# A minibinder against a lipoyl-binding domain

The target was a lipoyl-binding domain-containing protein from Actinomycetota.

Target sequence: MAIDITVPDISGEPAEVYLSEWLVGVGDEVAEGASIAVIEADKAQVEIITPSAGRVVTLHAQPDDQIRVGQVIAVLESP

Starting binder: QRIAKFLPVRVRLNLDPDDDEASIQKALEIIKRIVKILEKQGIKPRLVLYSDDNGIKKDVTPENAEKAVRAFLKNGLKGKLSFRVEFEPAQ

The two are predicted to dock like this:
């Protein structure tokens, strides 16, 4: 089962959001609540956490890429 | 409701004593939004003020977060002030 990791809407406004870094790589196993990426949005540095355990299958963005709220930036596969 | 939506982020907001009122208000609105989302999911938020340059780490409540932020900024502290929104574990 694939789990899409999307950019959350934390500001309530359209804002420039950038991927700052990945904390995981393809093939990594992650636990529920693990931090997998850091994004930057205006005054906020935001760690994206996985809502469930899984294995990282795909990363769809690179550090310094501009990304959008709701964009799928990673895909995990449930065990 | 164990698999209900958690807010899938931990947020650190950076405030500067020189930030204008619009920037400060924007940061406070982000905090309010996150607290509202967590409370709707039945999760008790934990708010913590940090100032790395001043060695400050202080728990605050959602109700007095704005007052606490403004008090820190008014006291002329140098460096950045951060909020971190965390979850308390279930008992």
């Amino acid at each position: 089962m694939a789990i899409d990791i999307t950019v959350p809407d934390i500001s309530g406004e359209p804002a420039e959001v950038y991927l700052s870094e990945w904390l995981v790589g393809v093939g990594d196993e992650v636990a529920e609540g693990a931090s997998i990426a850091v994004i930057e949005a205006d005054k906020a540095q935001v760690e994206i956490i996985t809502p469930s355990a899984g294995r990282v299958v795909t990363l769809h963005a690179q550090p310094d890429d501009q990304i959008r709220v709701g964009q799928v930036i990673a895909v995990l596969e449930s065990p | 409701q164990r698999i209900a939506k958690f807010l899938p982020v931990r947020v650190r907001l950076n405030l500067d004593p020189d930030d204008d009122e619009a920037s400060i208000q924007k940061a406070l609105e982000i905090i309010k939004r996150i607290v509202k989302i967590l409370e709707k999911q039945g999760i008790k938020p934990r708010l913590v003020l940090y100032s790395d340059d001043n060695g400050i780490k202080k728990d605050v409540t959602p109700e007095n977060a704005e007052k606490a932020v403004r008090a820190f900024l008014k006291n002329g502290l140098k460096g950045k002030l951060s909020f971190r929104v965390e979850f308390e574990p279930a008992q």

All structures and binding outcomes here were predicted by computation, not measured in an assay.

## The binder's first strand and helix

Leu7→Pro/Ile34→Ser was predicted to be favorable for binding relative to the starting design. Binder loop residue Leu7 had grazed target Ile49, whereas proline made no lasting contact. On the binder helix, Ser34 brushed target Ile10, and binder Ile37 settled against that same residue. The smaller serine may have let the helix sit closer, though neither swap was tested alone. This variant became the reference, the design on which further swaps were made.

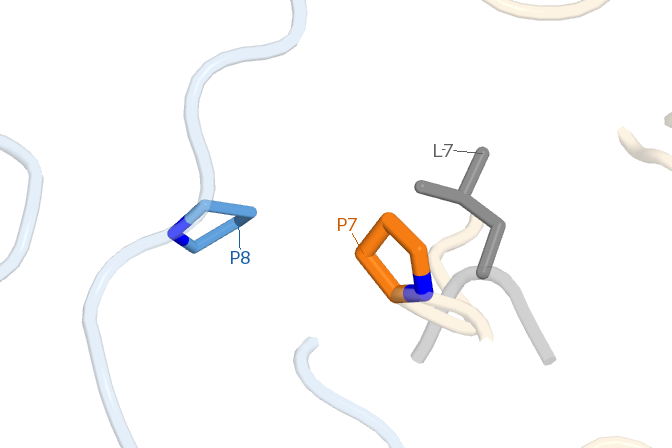
Leu7→Pro near target Pro8, with the old side chain gray, the new one orange and target residues blue. The close-ups each come from a single predicted structure, whose polar contacts are dashed; the text counts only contacts that most of the models share.

Per the model, Arg10→Val/Leu13→Glu moved binding sharply downward, leaving no reliable bound arrangement. On the binder's first strand, Arg10 had hydrogen-bonded to target Ser35, lain against Ile49, and held Glu47 through both backbone pairing and a salt bridge. Binder Leu13 had covered target Ala44. Valine cannot supply arginine's polar side-chain interactions, and glutamate suits a nonpolar patch poorly, so either could have been responsible.

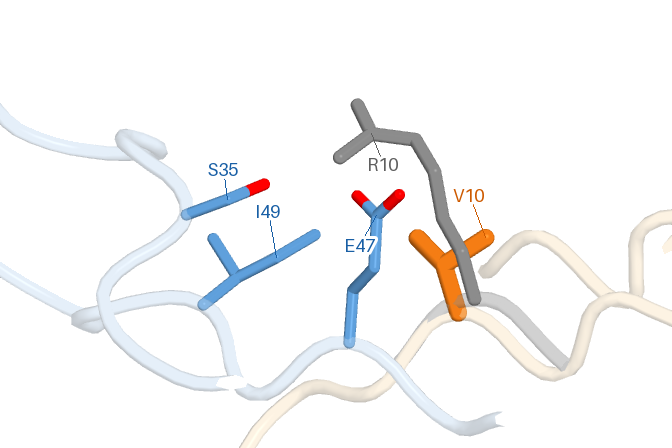
Arg10→Val beside target Ser35, Glu47 and Ile49.

With Arg33→Asn/Ile37→Val/Val85→Gly, the binder was expected to bind more tightly. Binder Arg33 had hydrogen-bonded to the backbone of target Ser11; asparagine rested against Ser11 and bonded to target Glu13. Binder position 37 moved from target Ile10 to Ser11, while position 85 stayed outside the interface. The binder shifted, its Pro8 and Val9 reaching target Pro51 and Ile48, respectively. Shorter helix side chains perhaps fitted the target loop better. All three swaps were kept.

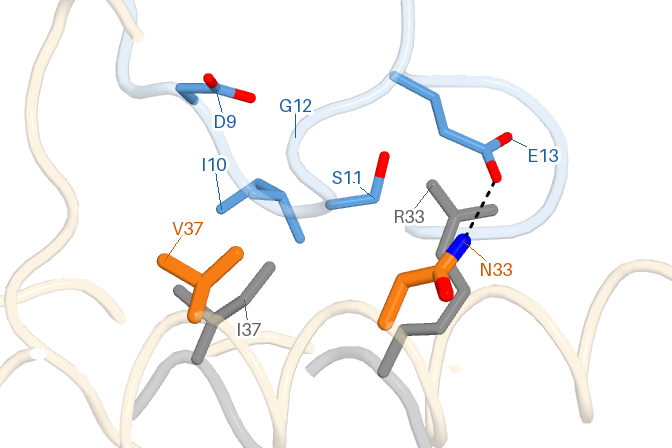
Arg33→Asn/Ile37→Val along the target loop from Asp9 to Glu13.

In modelled binding, the Asn14→Pro/Phe83→Leu variant was improved. Binder Asn14 had skimmed target Lys43 and Gln45, proline skimmed only Lys43, and position 83 made no stable contact. The binder shifted again: its Phe6 met target Glu32 and Gly33, and its Arg10 regained the bond to target Ser35, while binder Pro8 and Val9 gave up some packing. Proline may have stiffened the strand's end, but an internal effect of Leu83 was also possible. Both swaps entered the reference.

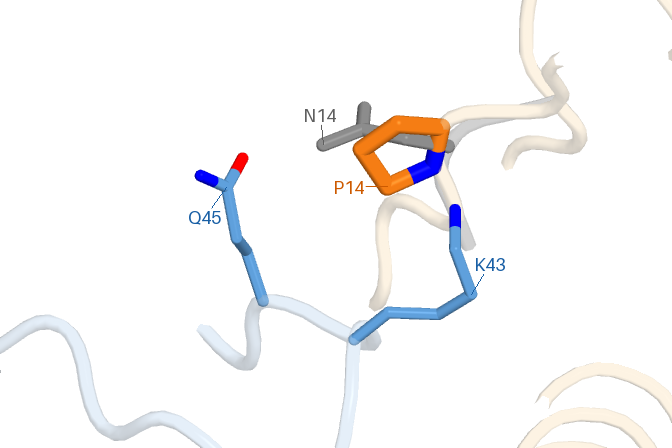
Asn14→Pro near target Lys43 and Gln45.

Computed binding strength for Ile3→Pro/Pro8→Leu seemed higher than for the reference. Binder position 3 stayed clear of the target. Leu8, in the loop before the strand, retained the backbone hydrogen bond to target Ile49 and added contact with Pro51, a ring well suited to a nonpolar partner. That plausibly outweighed the loss of a bond from binder Asn33 to the backbone of target Ser11. Both swaps were carried forward.

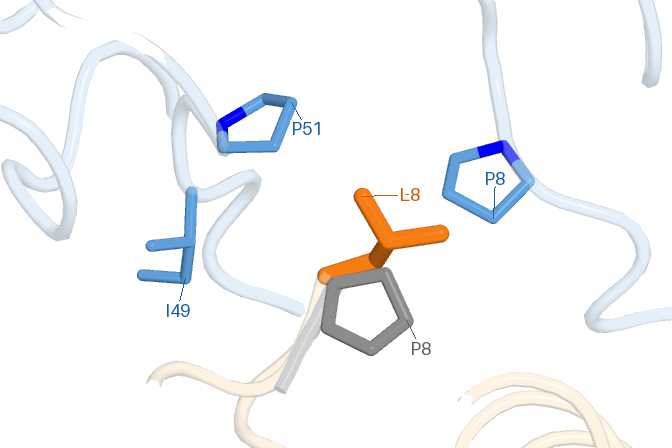
Pro8→Leu among target Pro8, Ile49 and Pro51.

## Side chains along the strand and helix face

Val9→Leu/Leu13→Met had essentially no predicted effect on binding. Binder Leu9 covered target Pro8 and Val46 as valine had. Met13 only grazed target Lys43, where leucine had nestled against Lys43 and Ala44, and binder Arg12 lost its salt bridge to target Glu47. These conservative hydrophobic swaps appeared tolerable together, but were not kept.

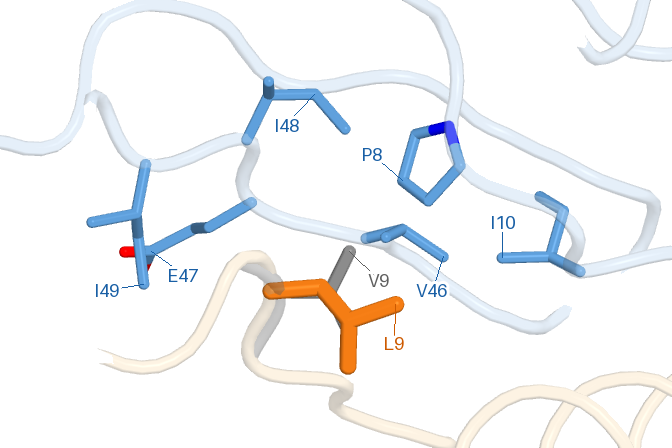
Val9→Leu facing target Pro8, Ile10 and Val46 through Ile49.

After Asn33→His/Phe87→Pro, modelled binding fell far below the reference. Histidine still lay against target Ile10 and Ser11, but lacked the hydrogen bond that binder Asn33 now made to the Ile10 backbone. Its ring may have had the wrong geometry for that bond. Binder loop position 87 engaged the target in neither form, although proline there could have disturbed the fold.

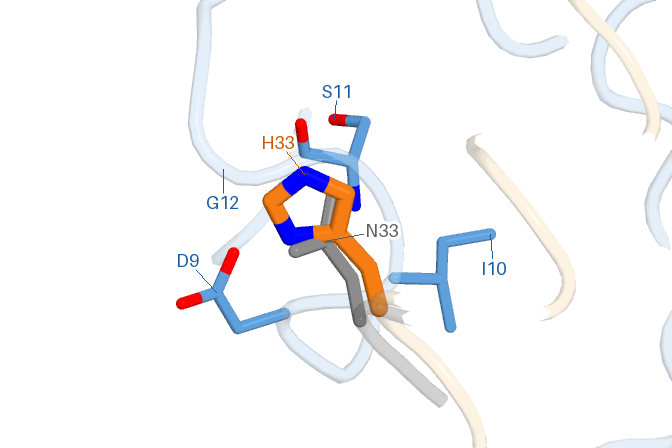
Asn33→His beside target Asp9, Ile10, Ser11 and Gly12.

With Leu8→Lys/Ser34→Ile, the binder was expected to bind much less tightly. Lys8 kept the backbone bond to target Ile49, but left Pro51 to lie against Ile49. Binder Phe6 came away from target Glu32 and Gly33, and binder Arg10 lost its bond to target Ser35. Fuller contact between binder Ile34 and target Ile10 apparently did not compensate.

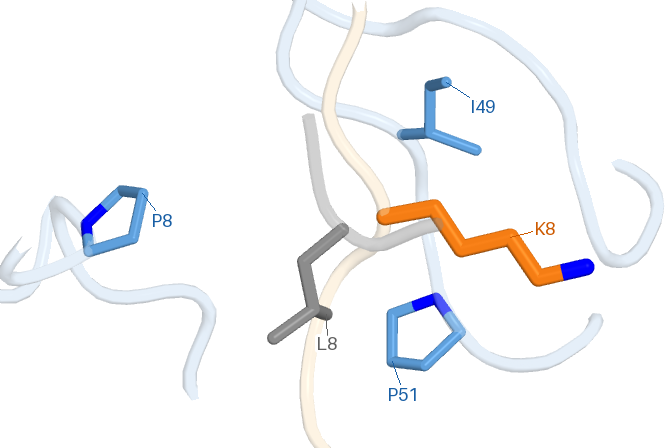
Leu8→Lys among target Pro8, Ile49 and Pro51.

In predicted binding, the Val11→Tyr/Asp19→Phe variant was severely impaired, and could not be placed on the target with confidence. Binder Val11 had sat against target Val46, and loop residue Asp19 had formed a salt bridge with target Lys43. Tyrosine may have crowded the paired strands, while phenylalanine removed a complementary charge.

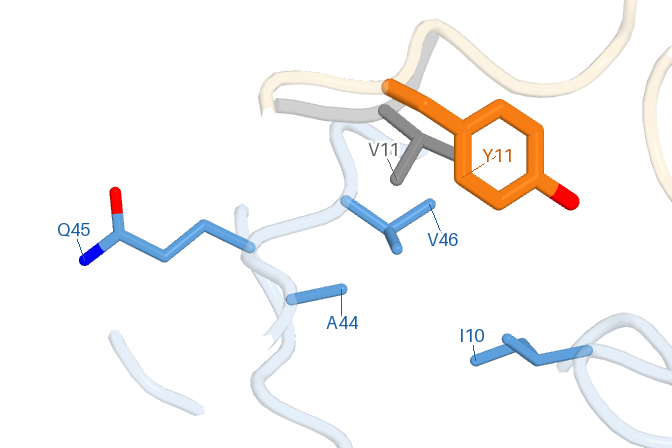
Val11→Tyr near target Ile10, Ala44, Gln45 and Val46.

Computed binding strength for Leu13→Arg/Asn33→Val seemed far lower than for the reference, and no dependable complex emerged. Binder Leu13 had rested against target Lys43 and Ala44, where arginine would bring like charges together. Valine's side chain could not reproduce the bond from binder Asn33 to the backbone of target Ile10. Strand and helix may both have suffered.

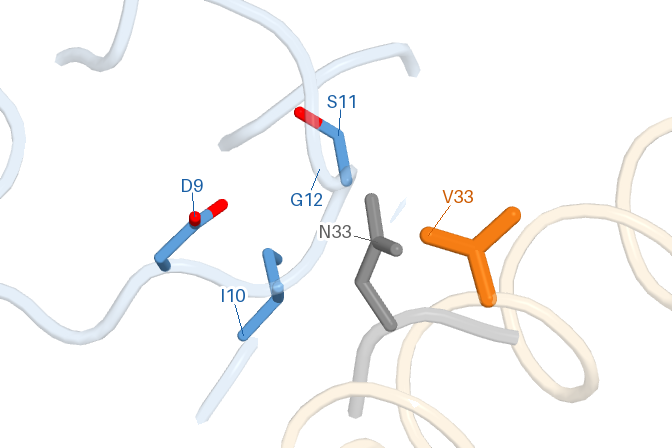
Asn33→Val beside the target loop from Asp9 to Gly12.

## The interface rim and nonpolar center

Pro7→Glu/Glu29→Asp was predicted to be strongly unfavorable. Binder position 7 still grazed target Ile49, while the shorter Asp29 on the helix lost a faint touch with target Ile10. Binder Val37 left target Asp9, and binder Asn33 gained a bond to the backbone of target Ser11. These small changes did not explain so large a drop.

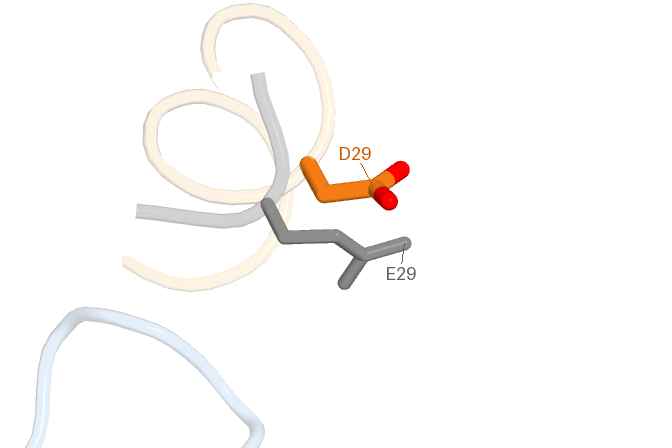
Glu29→Asp, with no target residue near enough to be drawn.

Per the model, Arg2→His/Val9→Phe/Pro14→Glu moved binding steeply downward. Binder position 2 remained out of contact, and position 14 still skimmed target Lys43. Phe9 reached target Ile10 as well as Pro8 and Val46, but binder Arg12 lost its salt bridge to target Glu47, and binder Asp19 and Lys26 lost packing against target Lys43 and Asp42, respectively. The bulky ring or the missing proline may have unsettled that end of the interface.

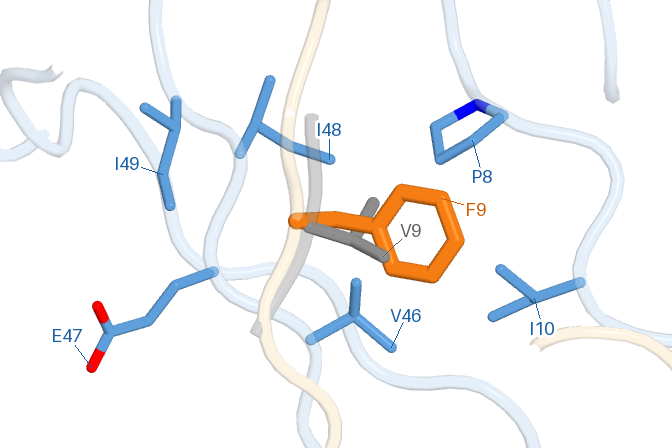
Val9→Phe facing target Pro8, Ile10 and Val46 through Ile49.

With Pro7→Gly/Leu8→Ile/Ile30→Phe, the binder was expected to bind far more weakly. Gly7 made no lasting contact, and Ile8 leaned on target Ile49 without leucine's backbone bond or Pro51 contact. Helix residue Phe30 met target Ile10, Ser11, Ala41 and Ala44, as isoleucine had. Binder Arg12 and Val37 gained packing, while Phe6, Asp19 and Lys26 lost some. A looser entry to the strand or a crowded helix face could have accounted for the decline.

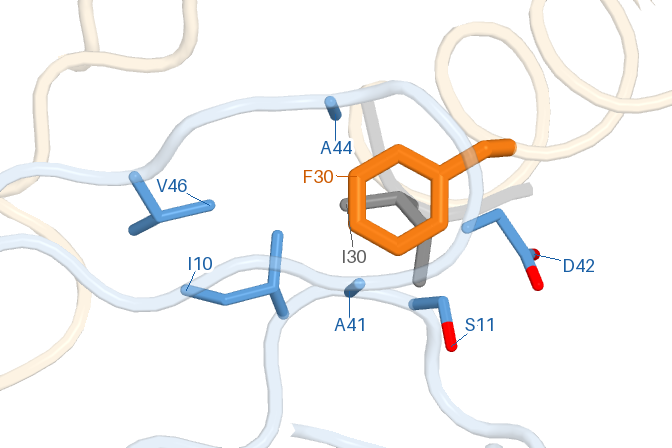
Ile30→Phe amid target Ile10, Ser11, Ala41 and Ala44.

## Around target Ser35, Glu47 and Pro51

In modelled binding, the Arg10→Lys/Val37→Tyr variant was impaired. Lys10 preserved backbone pairing with target Glu47, but neither the salt bridge nor the bond to target Ser35, suggesting that charge alone could not replace arginine's branched tip. Tyr37 touched target Pro8 but no longer Asp9. Despite some new contacts elsewhere, binder Phe6 disengaged and Arg12 lost its salt bridge.

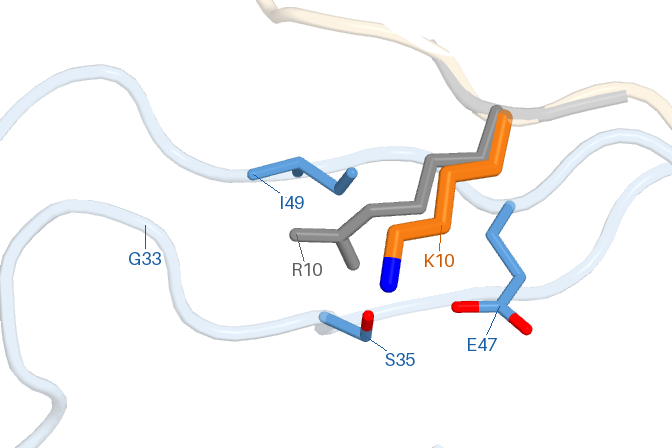
Arg10→Lys beside target Gly33, Ser35, Glu47 and Ile49.

Predicted binding strength for Arg10→Lys/Pro14→Ala seemed far lower than for the reference. Lysine again gave up the side-chain bonds to target Ser35 and Glu47, while Ala14 brushed target Lys43 as proline had. The steeper fall than in the previous variant hinted that binder Pro14 mattered through backbone shape, though neither variant isolated a swap.

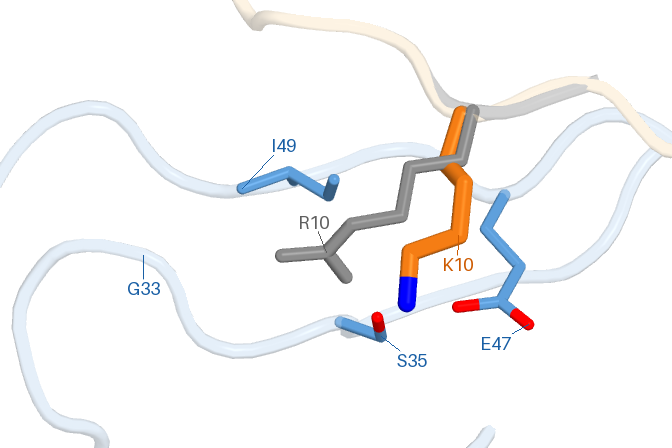
Arg10→Lys near target Ser35, Glu47 and Ile49.

Arg2→Tyr/Pro14→Asp was computed to be highly unfavorable. Tyr2 made only glancing contact with target Met1, as did Asp14 with target Lys43 and Gln45. Binder Leu8 and Arg10 gained packing, but Phe6 left target Glu32 and Gly33, and the bond to the backbone of target Ile10 passed from binder Asn33 to Ser34. Lost rigidity at position 14 was again a plausible cause.

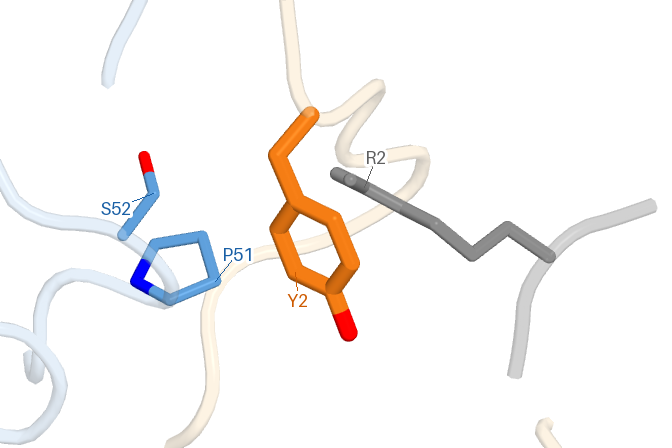
Arg2→Tyr near target Pro51 and Ser52, with the old binder laid onto the new pose.

After Pro7→Glu/Arg10→Ala/Ser23→Asn, modelled binding dropped far below the reference, with no trustworthy placement on the target. Binder Pro7 and Ser23 had only grazed target Ile49 and Lys43, respectively. Alanine removed the long side chain that had engaged target Ser35, Glu47 and Ile49, a likely cost, although Glu7 had also appeared in an earlier steep decline.

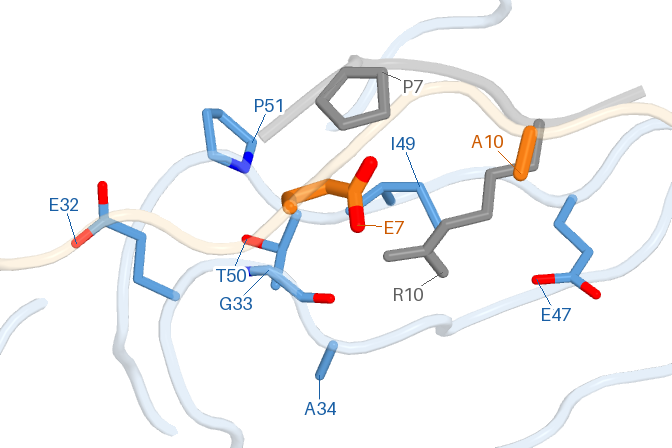
Arg10→Ala/Pro7→Glu near target Glu32, Gly33, Glu47 and Ile49, with the variant laid onto the earlier design's pose.

## The whole interface

The best design combined Ile3→Pro/Leu7→Pro/Pro8→Leu/Asn14→Pro/Arg33→Asn/Ile34→Ser/Ile37→Val/Phe83→Leu/Val85→Gly. It was predicted to bind far better than the start, through a confidently modelled interface.

Final binder: QRPAKFPLVRVRLPLDPDDDEASIQKALEIIKNSVKVLEKQGIKPRLVLYSDDNGIKKDVTPENAEKAVRAFLKNGLKGKLSLRGEFEPAQ

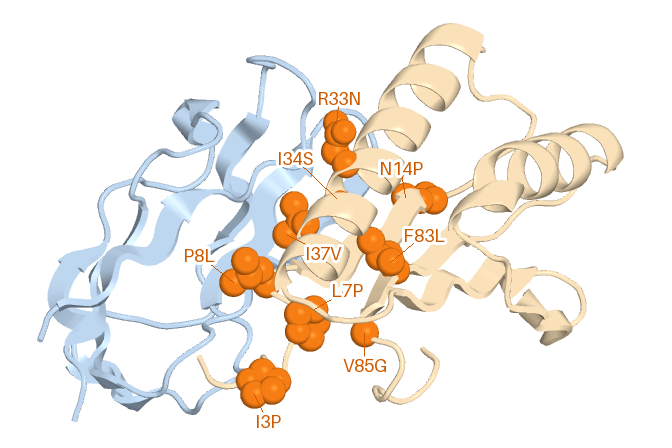
The final complex, with the target pale blue, the binder pale orange and side chains that differ from the start as orange spheres.

The predictions favored a binder whose backbone at positions 8, 10 and 12 paired with target Ile49, Glu47 and Gln45. Nonpolar side chains accompanied that pairing: binder Phe6 against target Glu32 and Gly33, Leu8 against target Pro51, Val9 and Val11 against target Val46, and Leu13 against target Lys43 and Ala44. Charges were complementary, with binder Arg10 and Arg12 facing target Glu47, and binder Asp19 facing target Lys43.

On the helix, they favored hydrophobic Ile30 between the target's loops, Asn33 bonding to the backbone of target Ile10, and compact residues at 34 and 37. They disfavored variants that replaced binder Arg10, Pro14 or Asn33, put charge at 7, 8 or 13, or added aromatic bulk at 9, 11, 30 or 37. Because the swaps always came in groups, each single-position preference remained an inference.